Target, a DUF1127 domain-containing protein from Alphaproteobacteria (possibly one domain of it): MAYVNSSRAASFSLADRISGFLAQFKVQMARRAVYNQTVRELVQLTDRELADLGIARVDIPTVAREAAYGK

Starting binder, a nanobody of 119 residues: QLQLVESGGGLVQPGGSLRLSCEASGFTFDPSRVYWYRQAPGKQRELVAFILASGAKIYADSVKGRFTISRDNAKNTVYLQMNSLRPEDTAIYYCAKTAYDDGEDKRYWGKGTPVTVSS

Predicted structure:
């Protein structure tokens, strides 16, 4: 006879959702760290070096967002 | 002492490819601040690409889509893969690193590796 799975399935589903949420949270924290590090490194470049890359200083947040998040 | 040695330059036809290497040696290597520059005859040195500690890569608009920077931490080496080369890519290519020394950031340069794109 197949085991009744209603309450156990609910428990597994909740644990899966919590685990999935924590995994997504870790991914977002890592992307935020990439963003912050990218900003810090670009701010340290000279105006000439930024110009060589085609970046204005006002564009640094946009470039860092693309490096961290892909958009 | 930190030393940077470029290699892989040479003569190549337009549309060809070259892979440059920048090997660092010394007491400590940190690839997070390794840069590729180039200097064409009669021009100032320009920043072409660099790779961040995070692995994010930033390129000059003139080389986006054609050049790829990468690193191999086990070999203390940073690479520049150059595809679809054009005559205007002709230059001496330098790798550079900024390192904190004597209470300030100092820029260290390799000797350069010449790249000529010509038929």
């Amino acid at each position: 006879m197949a085991y009744v799975n209603s309450s156990r399935a609910a428990s597994f589903s909740l644990a899966d959702r919590i685990s999935g949420f924590l995994a997504q949270f870790k991914v977002q924290m890592a992307r935020r760290a990439v963003y912050n590090q990218t900003v810090r490194e670009l701010v340290q470049l000279t105006d000439r070096e930024l110009a060589d890359l085609g970046i204005a200083r006002v564009d640094i947040p946009t470039v860092a967002r693309e490096a961290a998040y892909g958009k | 002492q930190l030393q940077l040695v470029e290699s892989g330059g040479g003569l190549v036809q337009p549309g060809g490819s070259l892979r440059l290497s920048c090997e660092a040696s010394g007491f400590t290597f940190d690839p997070s601040r390794v840069y590729w520059y180039r200097q064409a005859p009669g021009k100032q040195r320009e920043l072409v690409a660099f790779i961040l500690a995070s692995g994010a890569k930033i390129y000059a608009d003139s080389v986006k889509g054609r050049f790829t920077i990468s690193r191999d931490n086990a070999k203390n080496t940073v690479y520049l893969q150059m595809n679809s080369l054009r005559p205007e890519d002709t230059a001496i290519y330098y790798c550079a690193k900024t390192a904190y020394d004597d209470g300030e950031d100092k820029r260290y340069w390799g000797k350069g590796t010449p790249v000529t794109v010509s038929s």

The site is largely helical, with a hydrophobic patch of target Leu42, Leu45 and Leu53 among polar and charged residues. At the start, binder Leu47, Phe50 and Ile58 cover these leucines, while binder Tyr37 and Arg107 engage target Glu49. Numbering is sequential along each chain and follows no antibody scheme.

All structures here, and all verdicts on whether binding rises, falls or holds, are computed rather than measured. Each mutant is made from and compared with the reference, the best design so far.

Is the F50W mutant predicted to retain, exceed or fall short of the binding of the starting reference?

Result: It falls short. Binder Phe50, in CDR2, rests against target Leu42 and Leu53. With tryptophan, the complex cannot be modelled reliably, so the new contacts are unknown. The larger ring may not fit against the leucines.

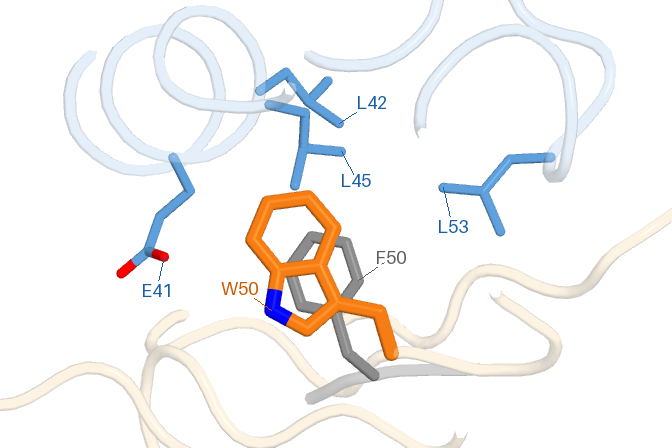
F50W with the old side chain in gray, the new one in orange, and target Glu41, Leu42, Leu45 and Leu53 in blue. Only one of the repeated predictions is pictured each time, with dashes for its possible hydrogen bonds; some don't hold up in repeat predictions, and the text doesn't count them.

Is the S54T mutant a weaker or stronger partner for the target?

Result: Apparently neither, by prediction, so Ser54 stays. Serine and threonine at this CDR2 position both lie against target Val34. The extra methyl group seems to be tolerated without finding a new partner.

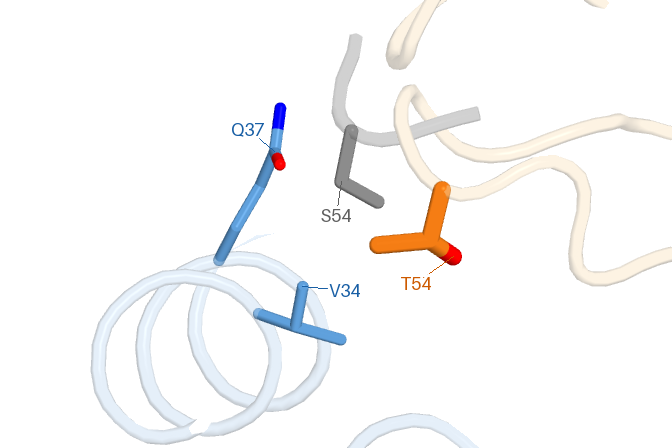
S54T beside target Val34 and Gln37.

Is the A53T mutant a better binder than the reference?

Result: Yes, it is predicted to be better, and it becomes the reference. Binder Ala53, in CDR2, only grazes target Gln37. Threonine packs against Gln37 and forms both a side-chain and a backbone hydrogen bond with target Glu41. A hydroxyl suits that carboxylate, and these gains probably outweigh the lost contact between binder Phe50 and target Leu42.

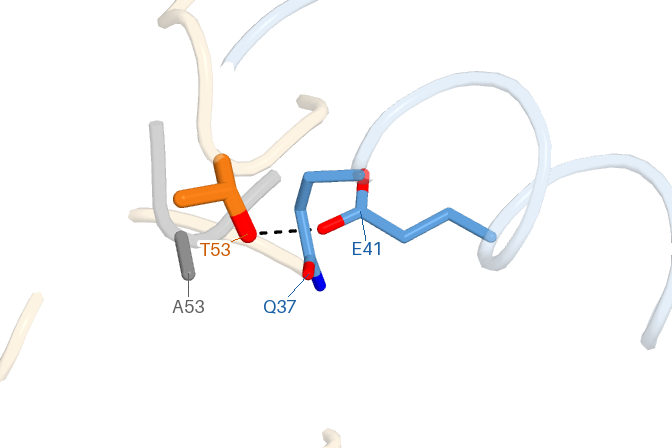
A53T beside target Gln37 and Glu41.

Does the T53N mutant retain, exceed or fall short of the binding of the reference?

Result: Its predicted binding falls far short. Asparagine loses both hydrogen bonds to target Glu41 and hardly reaches Gln37. Binder Phe50 gains contact with target Leu42 and Leu53, and binder Ala60 with Leu53, without making up the difference. Polarity alone seems insufficient at position 53, perhaps because the amide holds its donor in a different place from threonine's hydroxyl.

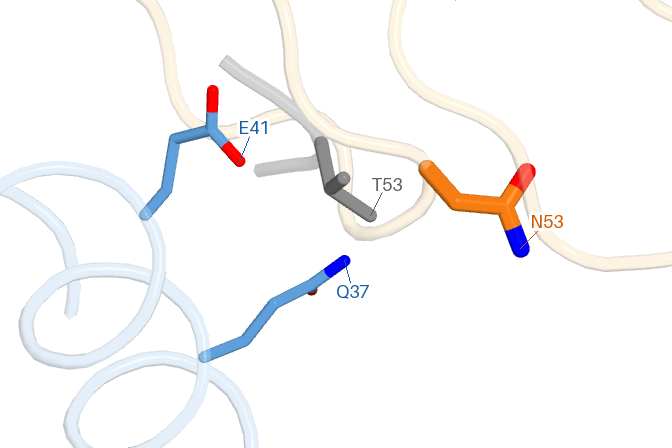
T53N with target Gln37 and Glu41.

Is the S54D mutant a weaker or stronger partner for the target?

Result: Weaker, as modelled. Aspartate keeps serine's contact with target Val34 and adds Gln37, and binder Phe50 regains target Leu42. These additions do not explain the decline. One possibility is the cost of drawing a charge out of water next to a hydrophobic valine.

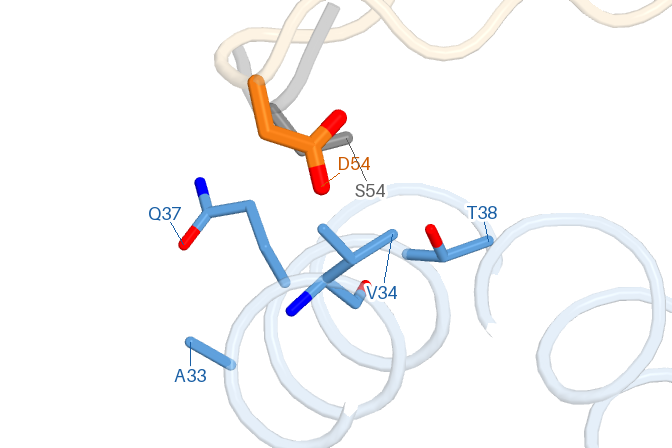
S54D, with the old binder laid onto the new pose, near target Ala33, Val34, Gln37 and Thr38.

Does the S54K mutant bind better than the reference?

Result: No, it is predicted to be a poorer binder. Like aspartate, lysine touches target Gln37 as well as Val34, and binder Phe50 again meets target Leu42. Since both charges do worse while threonine is tolerated, position 54 seems to prefer a small, neutral side chain.

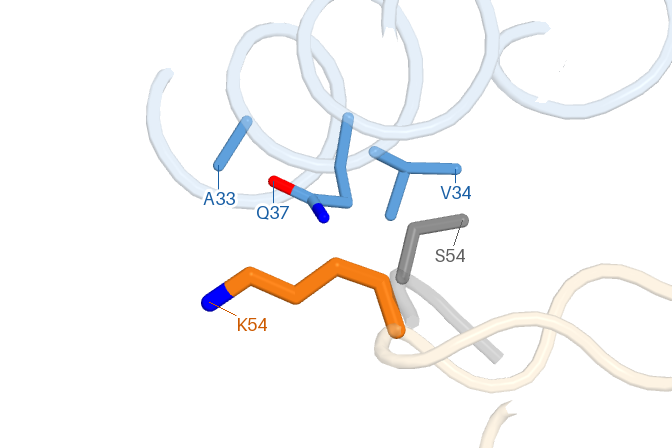
S54K, with the old binder laid onto the new pose, near target Ala33, Val34 and Gln37.

Is the T53I mutant expected to retain, exceed or fall short of the binding of the reference?

Result: It falls short. Isoleucine is branched like threonine, packs against target Gln37 and Glu41, and keeps the backbone hydrogen bond, but it has no hydroxyl to offer Glu41. That loss appears to matter more than the packing gained by binder Tyr37 on target Glu49 and binder Phe50 on target Leu42.

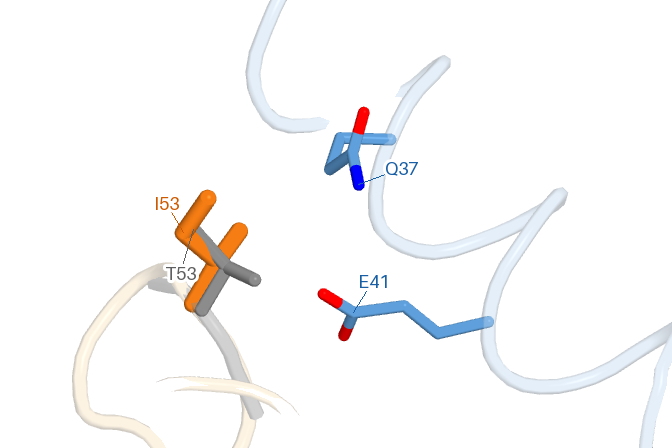
T53I beside target Gln37 and Glu41.

Is the R33H mutant a weaker or stronger partner for the target?

Result: Weaker, the prediction suggests. In the reference, binder Arg33 of CDR1 leans on target Glu41. Histidine keeps that contact and adds a hydrogen bond to it, while binder Phe50 regains target Leu42. The contacts leave the decline unexplained, and show that an extra hydrogen bond does not guarantee improvement.

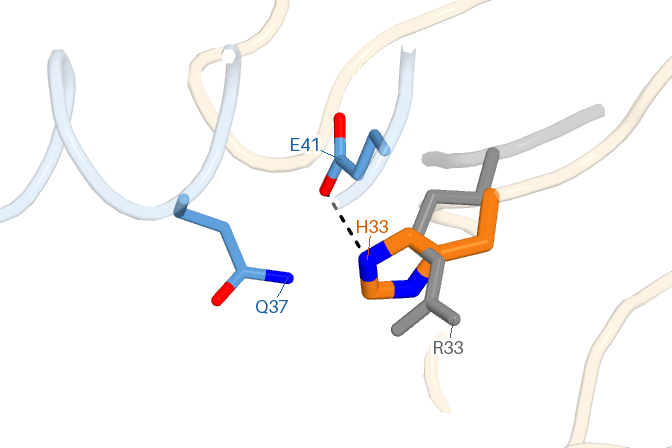
R33H with target Gln37 and Glu41.

Is the F50R mutant a better binder than the reference?

Result: No, it is predicted to be far poorer. Binder Phe50 sits against target Leu45 in this reference, and the arginine mutant yields no trustworthy arrangement of the complex. A charged group probably suits the leucine patch badly, though there are no new contacts to confirm this.

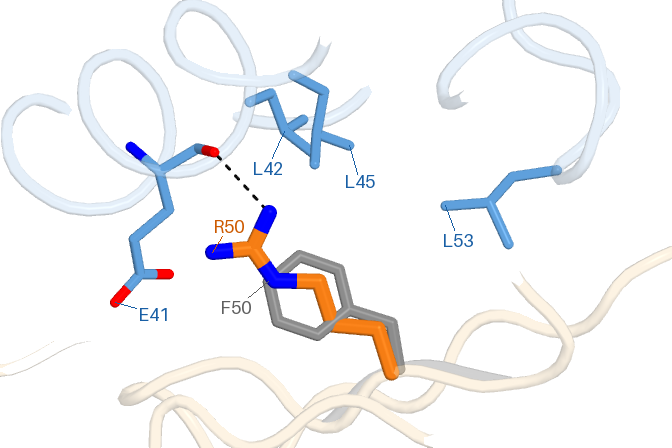
F50R among target Glu41, Leu42, Leu45 and Leu53.

Does the Y59L mutant retain, exceed or fall short of the binding of the reference?

Result: It retains about the same predicted binding, and Tyr59 stays. Tyrosine and leucine at this CDR2 position both just brush target Leu53, so the aromatic ring and hydroxyl seem dispensable. Binder Phe50 recovers its contact with target Leu42, to no evident benefit.

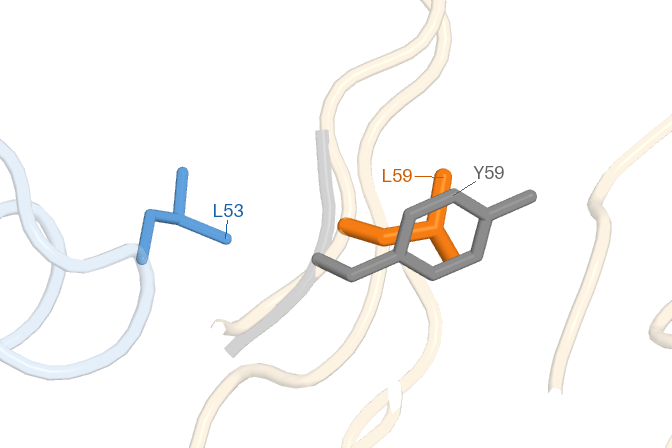
Y59L near target Leu53.

Is the Y59N mutant a weaker or stronger partner for the target?

Result: Weaker, as computed. Asparagine makes the same marginal contact with target Leu53, and binder Tyr37 and Phe50 gain packing on target Glu49 and Leu42, respectively, so the contacts offer no explanation. Because leucine is tolerated, hydrophobic bulk here may help support the nanobody's own structure.

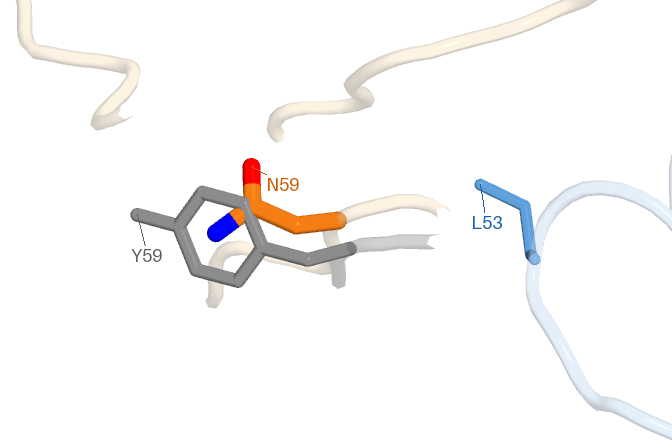
Y59N near target Leu53.

Does the A56L mutant bind better than the reference?

Result: Yes, it is predicted to, and the new reference carries A53T/A56L. Binder Ala56, in CDR2, skims target Ala67, and leucine extends this light contact to Val63. Elsewhere, binder Tyr37 gains packing on target Glu49, and binder Phe50 on target Leu42 and Leu53. The longer hydrophobic side chain may help seat the binder. The cause is uncertain, however, as each of those gains elsewhere also occurs in mutants that fare worse.

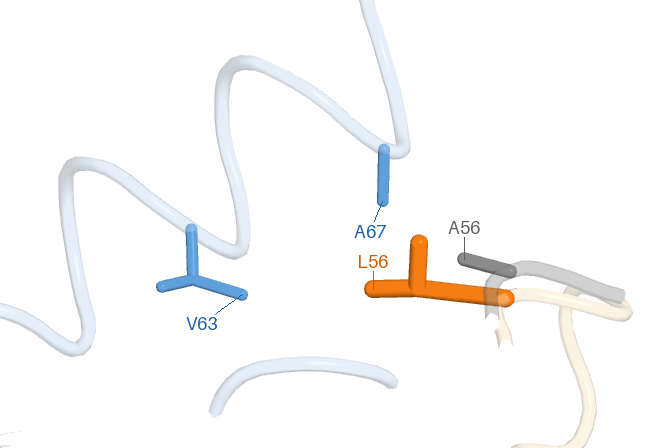
A56L near target Val63 and Ala67.

Is the R33P mutant predicted to retain, exceed or fall short of the binding of the reference?

Result: It retains it, and Arg33 stays. Proline rests against target Glu41, as arginine does. A positive charge at binder position 33 therefore seems unnecessary, despite the acidic neighbor.

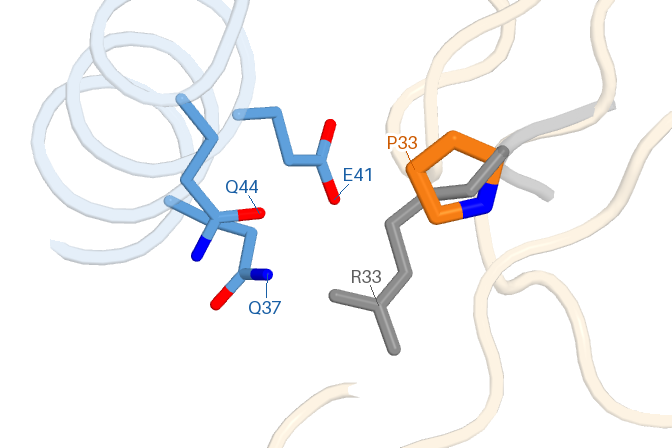
R33P with target Gln37, Glu41 and Gln44.

Is the Y35E mutant a weaker or stronger partner for the target?

Result: Weaker, by prediction. Binder Tyr35, in CDR1, makes only glancing contact with target Leu45, as does glutamate, so the contacts do not account for the result. A carboxylate may be unwelcome beside a leucine on an already acidic surface, or the ring may support neighboring binder residues.

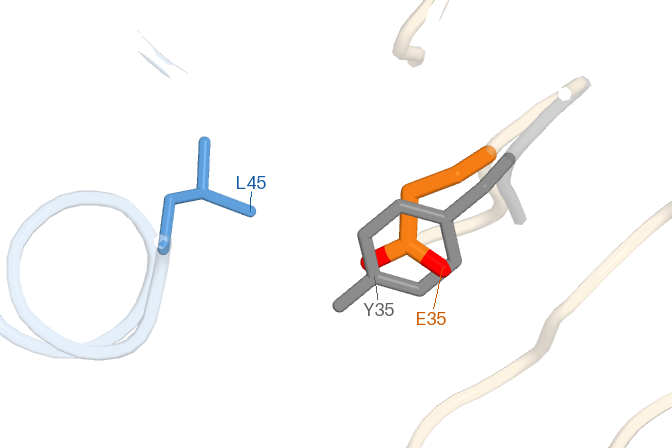
Y35E near target Leu45.

Is the T53I mutant, now made alongside Leu56, a better binder than the reference?

Result: No, it is predicted to be far poorer. Isoleucine still meets target Gln37, but this time both hydrogen bonds to Glu41 disappear. Binder Leu52 also loses its packing on target Leu42, and binder Asp105 its hydrogen bond to target Gln44. This wider disruption may be why the same substitution costs more here.

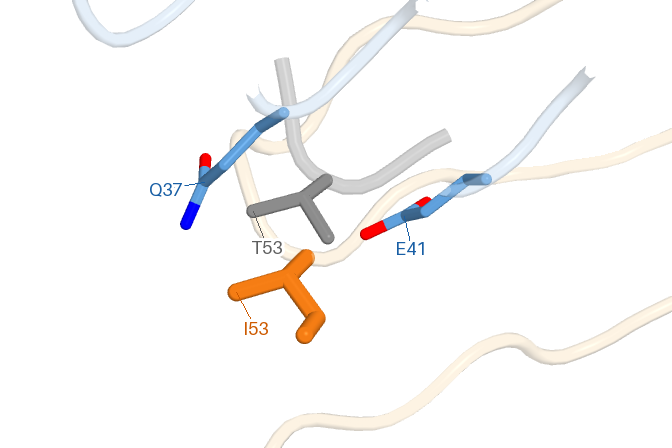
T53I with target Gln37 and Glu41.

Does the R33K mutant retain, exceed or fall short of the binding of the reference?

Result: Its computed binding falls short. Lysine keeps arginine's charge and its contact with target Glu41, and adds a hydrogen bond to target Gln44. However, binder Asp105 loses its own bond to that glutamine, and binder Tyr37 its packing on target Glu49. Lysine may be displacing an existing interaction.

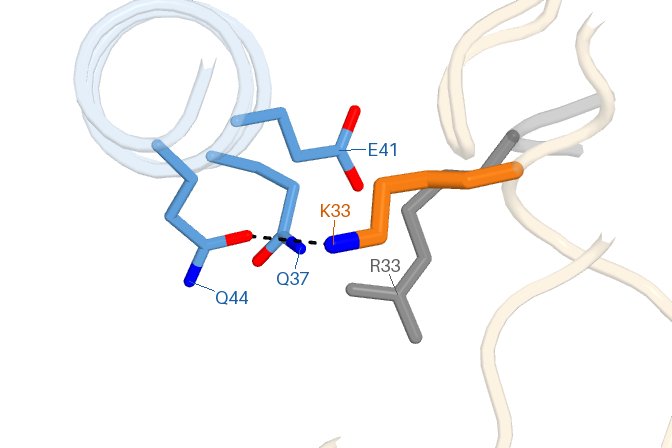
R33K with target Gln37, Glu41 and Gln44.

The best design overall is A53T/A56L: QLQLVESGGGLVQPGGSLRLSCEASGFTFDPSRVYWYRQAPGKQRELVAFILTSGLKIYADSVKGRFTISRDNAKNTVYLQMNSLRPEDTAIYYCAKTAYDDGEDKRYWGKGTPVTVSS

It is predicted to bind far better than the starting nanobody, with moderate confidence in the modelled interface.

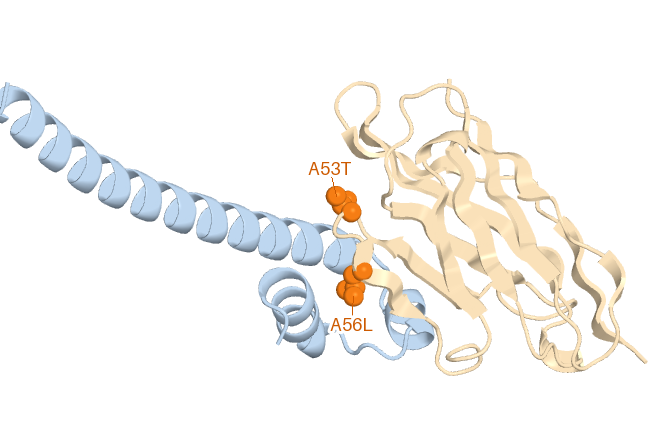
The whole final complex, with the target in pale blue, the binder in pale orange and the A53T/A56L side chains as orange spheres.

What does this target want from a binder?

The predictions favor a hydrophobic center with well-placed polar groups around it. Binder Phe50 covers target Leu42, Leu45 and Leu53, flanked by binder Leu47, Leu52 and Ile58. At binder position 53 they favor threonine, whose hydroxyl reaches target Glu41, and at 56 leucine over alanine, near target Val63 and Ala67.

Around this center, binder Tyr37 forms a hydrogen bond and Arg107 a salt bridge with target Glu49. Further hydrogen bonds join binder Gln44 to target Arg48 and binder Asp105 to target Gln44. These positions, like 47, 52 and 58, are never varied, so their value is inferred from contacts alone.

There is some freedom in the binder: serine or threonine at 54, tyrosine or leucine at 59, and arginine or proline at 33. The predictions weigh most heavily against arginine at 50 and against asparagine or isoleucine at 53, the latter especially alongside Leu56. They also disfavor tryptophan at 50, aspartate or lysine at 54, glutamate at 35, asparagine at 59, and histidine or lysine at 33.